# Fitting a helical minibinder to ribosomal protein uL1

This site asks a binder to handle two kinds of chemistry at once. One part is rich in proline, glycine and methionine, offering nonpolar surface and exposed backbone. Beside it lie aspartates, lysines and arginines, whose charges are costly to bury without a partner. The target was large ribosomal subunit protein uL1 from Methanocella arvoryzae, and the binder was a 75-residue minibinder.

Target sequence: MARKETVEAVKKALASRPKRNFSESVDLAINLKNIDMSQPKNRVDEDIILPSGLGKTIKVAVFAKGEVAVNAEKAGADYVFPPEEIEKLGADKPRAKKLASEVNFFIAETAYMPTIGKRLGTVLGPRGKMPAPLPPQADVTALITRQKKSIKIRSKDRLTFHATIGTETMTPEEIAENIDAIIKRLETKLEKGKQNIHAIYVKTTMGPAVKVM

Starting binder: SSNEELLELAQSLWRELFGYFGWDSPQFQELFRFMVRNYEIIYKLPPEEQRRQMKEWKRKWEELMRRKREEAARQ

Co-folded model of the target and the binder:
């Protein structure tokens, strides 16, 4: 159950939106403090499960063959690529960039990860979309299911960054549950926990920011 | 679950590796194989043993990364 303060902040942020309902994103802006972001180990790079979901489709692509590929299709992967496609994508950077923009999460059997890095690393790496490795006999269905409920939060070398955490069609309580889950995860991952968080704001894409904490 | 924690650890280590070394470097290939081997071994263990082995893996990884970065910097 979301904190009352978070729910009220979300209600305030949503109240500033245009009267005509069109689907805007709801974003979280995160401002950290007292962290040396020049050291990569201090940077935030997390996949976080959103308890209320995102309110829009999350696309997953899988690089696999054989039984893993069949199971990925059955599990609802939006794309399943055989390993031969890695070379084709590497040879066609505009197509690879378009795919990287469309797909939220990638999974690859561990055997293909070096080739993916070589051929697609310049496209996927900077976007934070290098595939999750899938070891032999691991359950691809479970990983797809998890990723379909997740967002990526990346700070890179900055203290201020943002993430999409829902859509305006979600209830304030649903959005607030997502916010509180993200805050809890940040407190767990950051060395000094809450003391590393300067401020957190919620806003719609075109609306004003409202302070959560 | 411990399997989710293991996946998160593996992804974190994988991203760190990509951030420091090029794919064609011998350091990258060696570290990547070490990461994959440990992930696959630990994945098969019961949850309490997984957590213990993840701590040991992270400690060994930090030392190995430090050593490989120092070796690369001397070139």
């Amino acid at each position: 159950m979301a904190r009352k303060e978070t729910v009220e902040a979300v209600k305030k942020a949503l109240a500033s939106r245009p009267k005509r309902n069109f689907s805007e994103s709801v974003d979280l802006a995160i401002n950290l403090k007292n962290i040396d972001m020049s050291q990569p180990k201090n940077r935030v790079d997390e996949d976080i499960i959103l308890p209320s979901g995102l309110g829009k489709t999350i696309k997953v692509a899988v690089f696999a063959k054989g039984e893993v590929a069949v199971n990925a299709e059955k599990a609802g992967a939006d794309y399943v690529f055989p390993p031969e496609e890695i070379e084709k994508l590497g040879a066609d950077k505009p197509r690879a960039k378009k795919l990287a923009s469309e797909v939220n999460f990638f999974i690859a059997e561990t055997a293909y990860m070096p080739t993916i890095g070589k051929r697609l690393g310049t496209v996927l790496g900077p976007r934070g979309k290098m595939p999750a490795p899938l070891p032999p006999q691991a359950d691809v269905t479970a990983l797809i299911t998890r990723q379909k409920k997740s967002i990526k939060i990346r700070s890179k070398d900055r203290l201020t960054f943002h993430a999409t955490i829902g859509t305006e069609t979600m209830t304030p309580e649903e959005i607030a549950e997502n916010i509180d889950a993200i805050i809890k995860r940040l407190e767990t991952k950051l060395e000094k926990g809450k003391q590393n968080i300067h401020a957190i704001y919620v806003k719609t894409t075109m609306g004003p920011a409202v302070k959560v904490m | 679950s411990s399997n989710e924690e293991l996946l998160e650890l593996a992804q974190s280590l994988w991203r760190e590796l990509f951030g420091y070394f090029g794919w064609d470097s011998p350091q990258f290939q060696e570290l990547f194989r070490f990461m994959v081997r440990n992930y696959e071994i630990i994945y098969k263990l019961p949850p309490e043993e997984q957590r213990r082995q993840m701590k040991e893996w992270k400690r060994k990884w930090e030392e190995l990364m430090r050593r490989k970065r120092e070796e690369a910097a001397r070139q």

Every structure and outcome here reflects a prediction model's view of the interface, and nothing was measured in a lab. Each mutant carried edits to the binder and was compared with the baseline, meaning the best design up to that point.

## Q11R

Binder Gln11, in helix 1, rested against target Ala132. Relative to the baseline, Q11R was predicted to bind worse. The mutant could not be placed reliably on the target, so the idea that a long, charged arginine fitted poorly remained an inference.

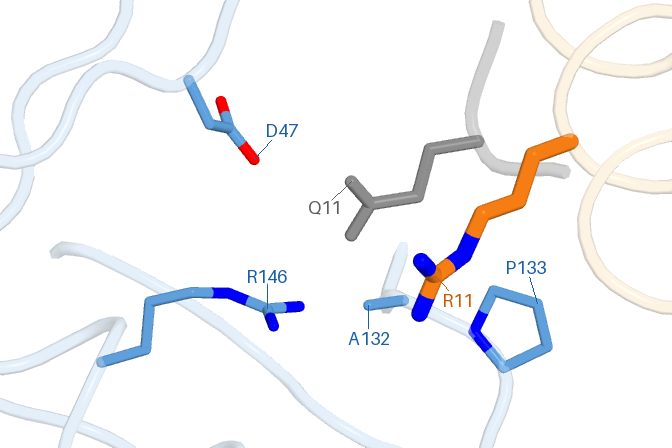
Q11R near target Asp47, Ala132 and Arg146, with the old side chain gray, the new one orange and target residues blue. Each close-up shows one of several predicted models, with close polar atoms joined by dashes; the text goes by what most predictions agree on, which may be fewer bonds.

## R15H

Binder Arg15 formed a salt bridge with target Asp47, and lay against target Asp45 while hydrogen bonding to its backbone. For R15H, predicted binding was lower. No dependable complex emerged, but histidine, shorter and mostly neutral, would struggle to replace arginine's reach and charge.

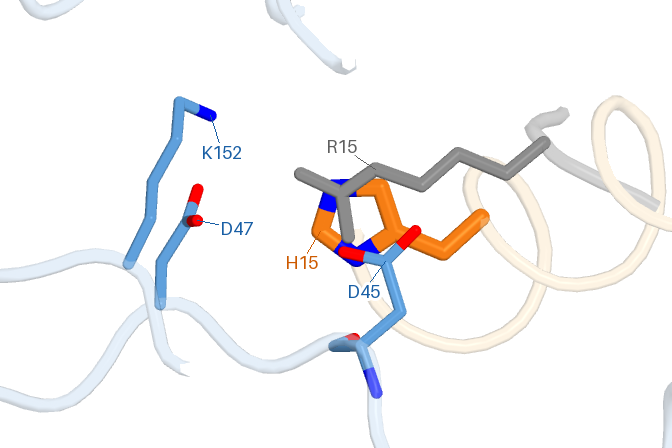
R15H beside target Asp45, Asp47 and Lys152.

## L7K and V36F

Binder Leu7 touched target Leu143, and binder Val36, in helix 2, touched target Thr110. When L7K and V36F were modeled, the complex was destabilized. Its geometry was uncertain. Either a charge on a nonpolar patch or an oversized ring could have been responsible.

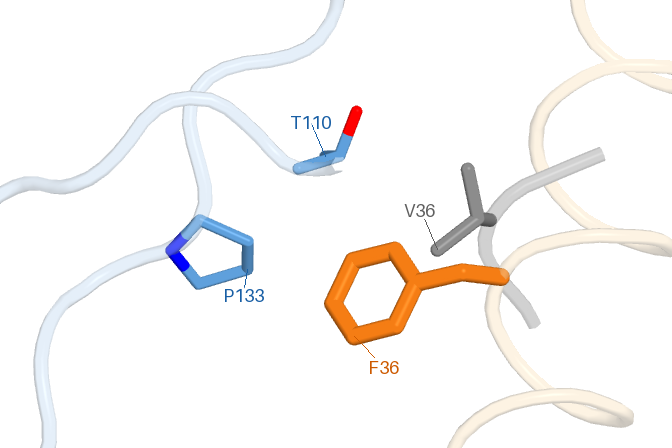
V36F with target Thr110 and Pro133.

## E4K and E40Y

Binder Glu4 only grazed target Arg146, while binder Glu40 lay against target Pro136. With E4K and E40Y, the binder was expected to bind worse. The model settled on no clear arrangement. Lysine may have repelled the target arginine, though the tyrosine could also have contributed.

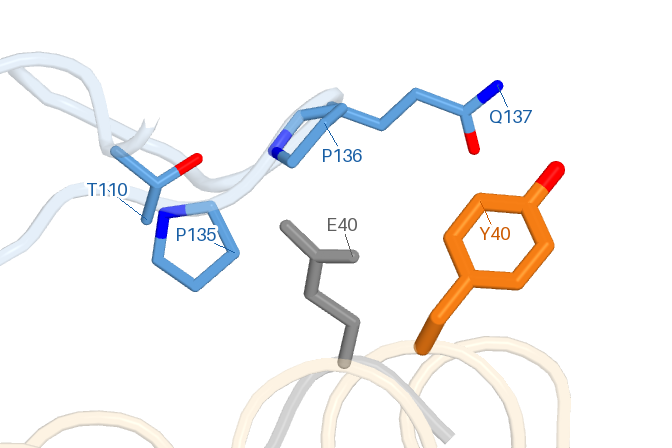
E40Y near target Thr110, Pro135 and Pro136.

## Y39K

The ring of binder Tyr39 sat on target Pro135. Y39K was expected to lower affinity. Its placement was unreliable, but aromatic faces generally pair well with proline rings, and a flexible lysine offers no such face.

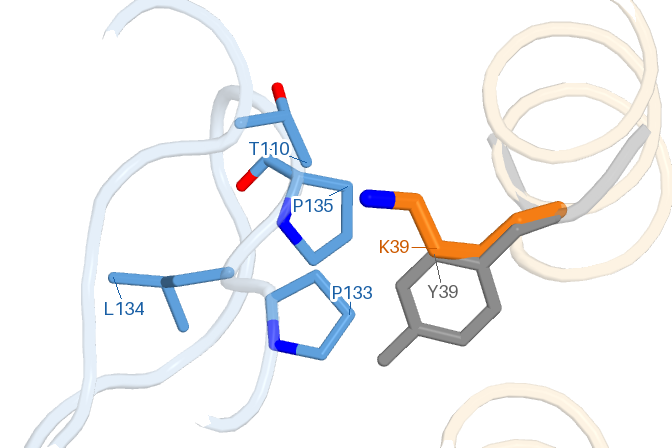
Y39K laid onto the earlier design's pose, with target Thr110, Pro133 and Pro135.

## W23Y and V36Q

Binder Trp23, in the loop, touched target Met113, Gly117 and Met130 and hydrogen bonded to that glycine's backbone. Binder Val36 met target Thr110. The computed verdict on W23Y with V36Q was an impaired binder. Without a trustworthy structure, lost nonpolar surface at either position was only a plausible explanation. The starting design remained the baseline.

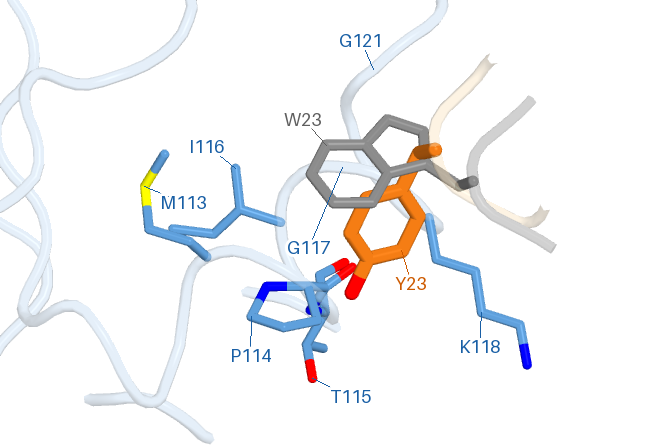
W23Y superimposed on the earlier design's pose, near target Met113, Gly117 and Gly121.

## F32M

Binder Phe32, in helix 2, leaned on target Met113. Relative to the baseline, F32M was predicted to bind far better. Met32 kept that contact and also reached target Pro114.

Elsewhere, binder Leu7 gained target Pro133, binder Trp23 traded packing against target Gly117 for Thr122 and Gly125, and binder Phe18 lost target Gly125. A flexible side chain in place of a rigid ring probably let the whole binder settle differently. F32M was carried forward.

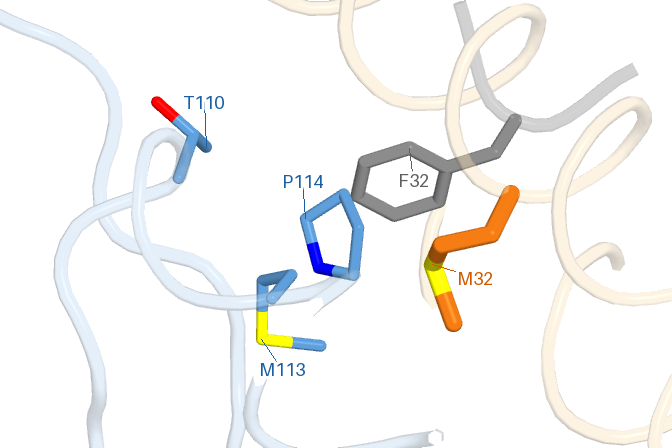
F32M alongside target Thr110, Met113 and Pro114.

## L7F

In this baseline, binder Leu7 rested on target Pro133. For L7F, predicted binding was lower. The ring met target Ala132, Leu143 and Arg146 instead, suggesting that leucine's fit against the proline mattered more than added bulk.

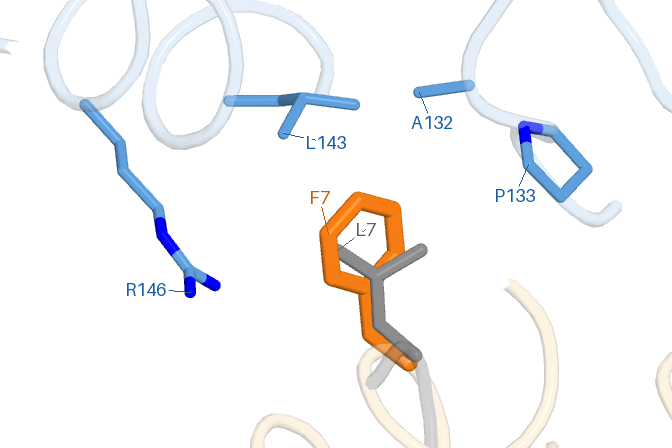
L7F among target Ala132, Pro133, Leu143 and Arg146.

## E8D and V36I

Binder Glu8 paired with target Arg146, and binder Val36 touched target Thr110 and Met113. When E8D and V36I were modeled, the complex was stabilized. Asp8 bridged to target Arg146 and Arg185, while Ile36 extended its packing to target Pro114.

Binder Gln11 also gained target Ala132, and binder Tyr39 hydrogen bonded to the backbone of target Pro133, although it lost target Thr110 and binder Phe28 lost target Gly117. The shorter acid may have positioned its charge better, and isoleucine may have filled a small gap. Neither was tested alone, and both joined the baseline.

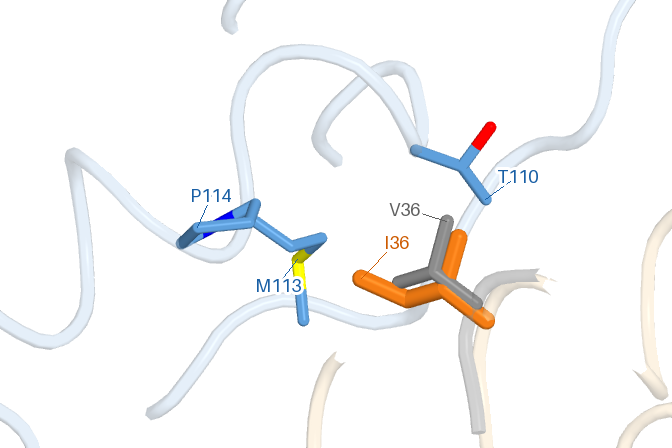
V36I with target Thr110, Met113 and Pro114.

## E4Q and Y43L

Binder Glu4 still just brushed target Arg146, and binder Tyr43 covered target Pro135 and Ala138. With E4Q and Y43L, the binder was expected to bind far worse.

Gln4 hydrogen bonded to the arginine, and Leu43 kept tyrosine's partners while adding target Gln137, though binder Glu40 lost target Thr110. These contacts did not explain so large a drop. Losing the negative charge or the aromatic face might have mattered.

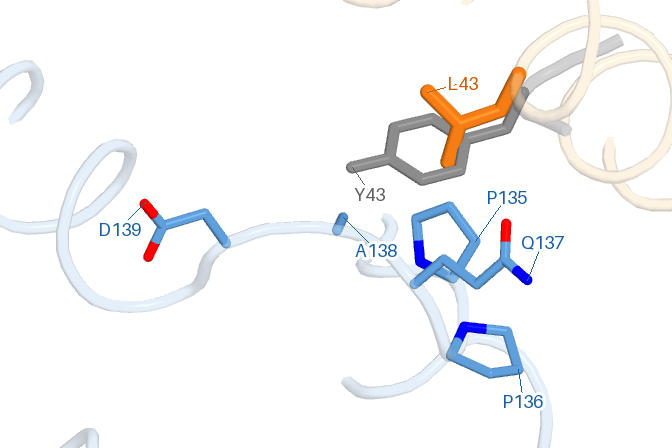
Y43L beside target Pro135, Gln137 and Ala138.

## E16D and R33F

Binder Glu16 made glancing contact with target Lys41, and binder Arg33 lay along target Pro114. E16D with R33F was expected to lower affinity. Asp16 had no consistent partner, while Phe33 stayed on the proline. Binder Asp8 lost its bridge to target Arg185, and binder Leu7 and Ile36 lost some packing, so the cost may have been spread across the interface.

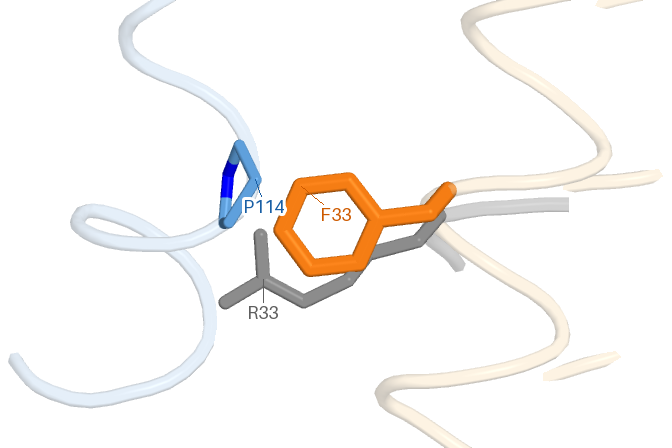
R33F next to target Pro114.

## L7E and R15E

Binder Leu7 touched target Pro133 and Leu143. Binder Arg15 bridged to target Asp45 and Asp47, despite the nearby positive charge of target Lys152. The computed verdict on L7E with R15E was an impaired binder.

Glu7 exchanged its packing for a salt bridge to target Arg146, and Glu15 put a negative charge beside target Asp45. Binder Gln11 also lost its partners. Repulsion and lost packing probably outweighed the new ion pair.

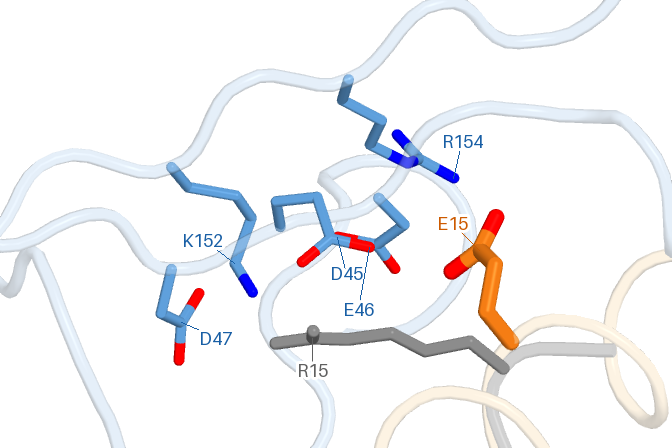
R15E near target Asp45, Asp47 and Lys152.

## Q11R in the edited background

By now, binder Gln11 hydrogen bonded to target Asp47 as well as touching target Ala132. Relative to this baseline, Q11R was predicted to bind far worse. Again, no reliable complex appeared. A neighboring acid can make arginine look attractive, but this position apparently suited a smaller, neutral side chain.

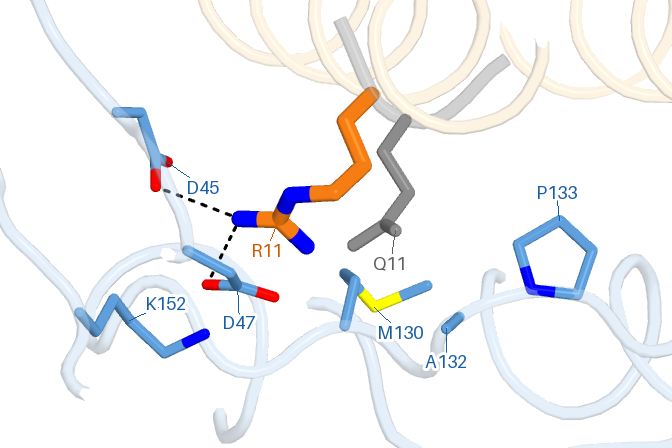
Q11R with target Asp45, Asp47, Ala132 and Lys152.

## W23F

Binder Trp23 lay across target Gly117, Gly121 and Gly125, hydrogen bonding to the backbone of Gly121. For W23F, predicted binding was about steady. Phe23 touched target Gly121 and Thr122, and binder Tyr39 regained target Thr110. An aromatic ring seemed sufficient here even without the indole hydrogen bond. The baseline kept tryptophan.

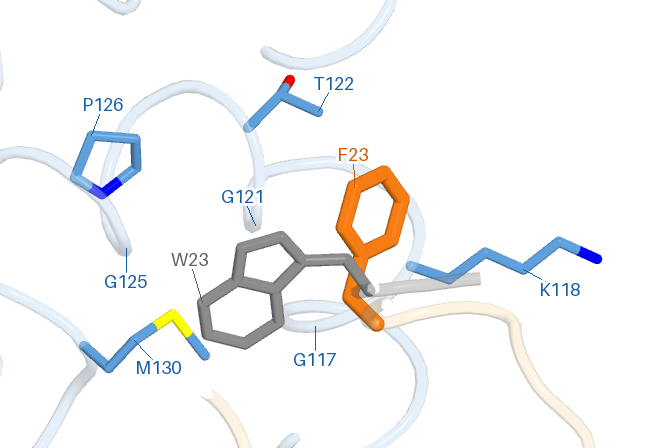
W23F near target Gly117, Gly121, Thr122 and Gly125.

## Y39S

Binder Tyr39 contacted target Pro133 and Pro135 and hydrogen bonded to the former's backbone. When Y39S was modeled, the complex was strongly destabilized. The binder's position became uncertain. Serine kept a hydroxyl but, like lysine earlier, lacked the ring that probably secured this spot.

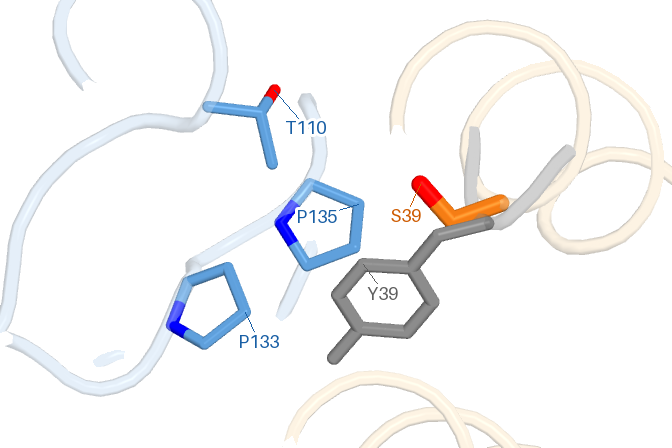
Y39S beside target Thr110, Pro133 and Pro135.

## F18V and Y43H

Binder Phe18 was back against target Gly125 in this baseline, and binder Tyr43 covered target Pro135 and Ala138. With F18V and Y43H, the binder was expected to bind far worse. No convincing bound structure resulted. Both edits shrank aromatic residues, so either may have removed useful packing.

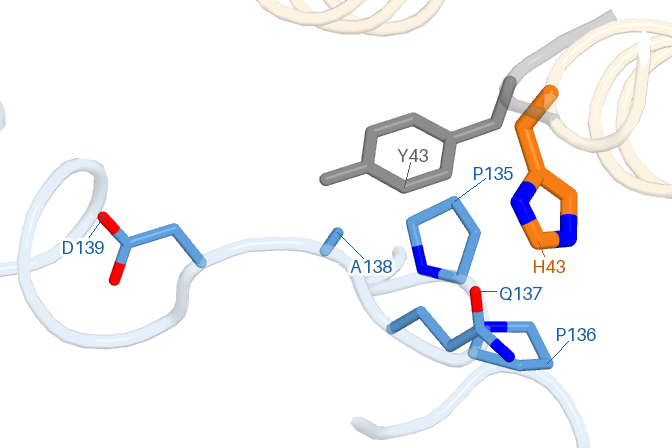
Y43H with target Pro135, Gln137 and Ala138.

## E4D and W14M

Binder Glu4 remained at the fringe of target Arg146, and binder Trp14 pressed against target Met113 and Met130. E4D with W14M was expected to raise affinity.

Asp4 formed a salt bridge with the arginine, Met14 kept tryptophan's partners, and binder Tyr39 gained target Thr110. Better charge placement, a more pliable fit between the methionines, or both could have helped. The pair was carried forward.

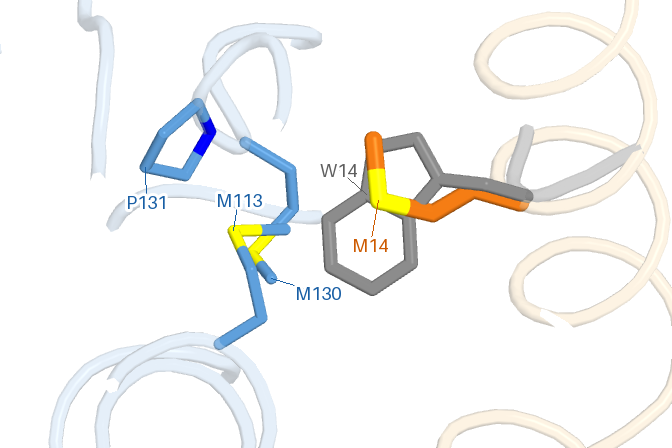
W14M near target Met113, Met130 and Pro131.

## M14F and R33Q

Binder Met14 touched target Met113 and Met130, and binder Arg33 lay on target Pro114. The computed verdict on M14F with R33Q was a severely impaired binder.

Phe14 swapped target Met130 for Pro133, which binder Leu7 no longer reached, and Gln33 scarcely met target Pro114. Binder Trp23 shifted, and binder Tyr20 lost its hydrogen bond to target Gln39. A rigid ring may have displaced its neighbors, but losing the arginine could also have mattered. Neither edit was kept.

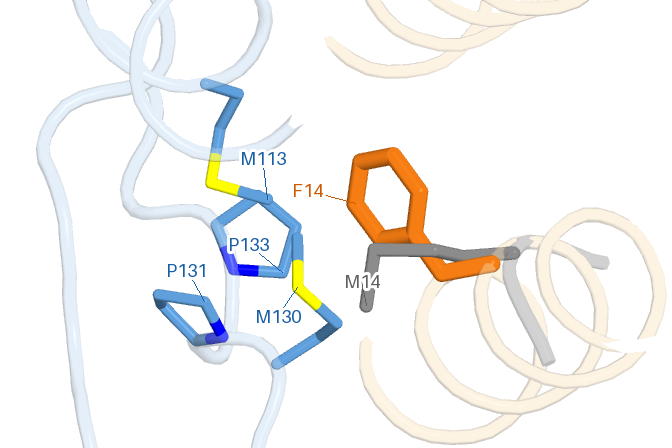
M14F among target Met113, Met130 and Pro133.

## The resulting design

The best design overall carried E4D, E8D, W14M, F32M and V36I. It was predicted to bind far better than the start, with a confidently modeled interface.

Final binder: SSNDELLDLAQSLMRELFGYFGWDSPQFQELMRFMIRNYEIIYKLPPEEQRRQMKEWKRKWEELMRRKREEAARQ

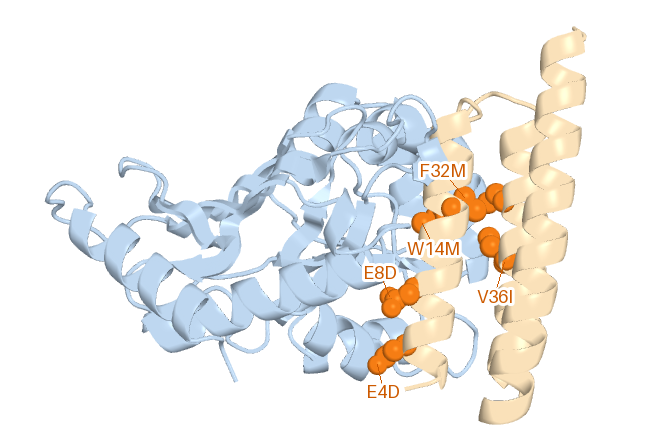
The whole final complex, with the target pale blue, the binder pale orange and side chains that differ from the start as orange spheres.

## What this target wants from a binder

The predictions favored flexible or modestly sized nonpolar side chains around target Met113, Pro114 and Met130, supplied by binder Met14, Met32 and Ile36. Only the benefit of Met32 was isolated. Binder Leu7 suited target Pro133 and Leu143, and every mutant with a ring or charge there fared worse.

Aromatic residues were favored along target Pro133 and Pro135, clearly at binder Tyr39 and less certainly at Tyr43. Near the target's glycines, binder position 23 accepted tryptophan or phenylalanine, while support for binder Phe18 came only from a paired edit.

At the charged patches, the predictions favored binder Asp4 and Asp8 facing target Arg146, with Asp8 also reaching target Arg185, and binder Arg15 facing target Asp45 and Asp47 beside a neutral binder Gln11. They argued against arginine at binder position 11, losing the positive charge at 15 and removing the ring at 39. On weaker evidence from paired edits, they also discouraged phenylalanine at 14 or 36 and replacing binder Arg33.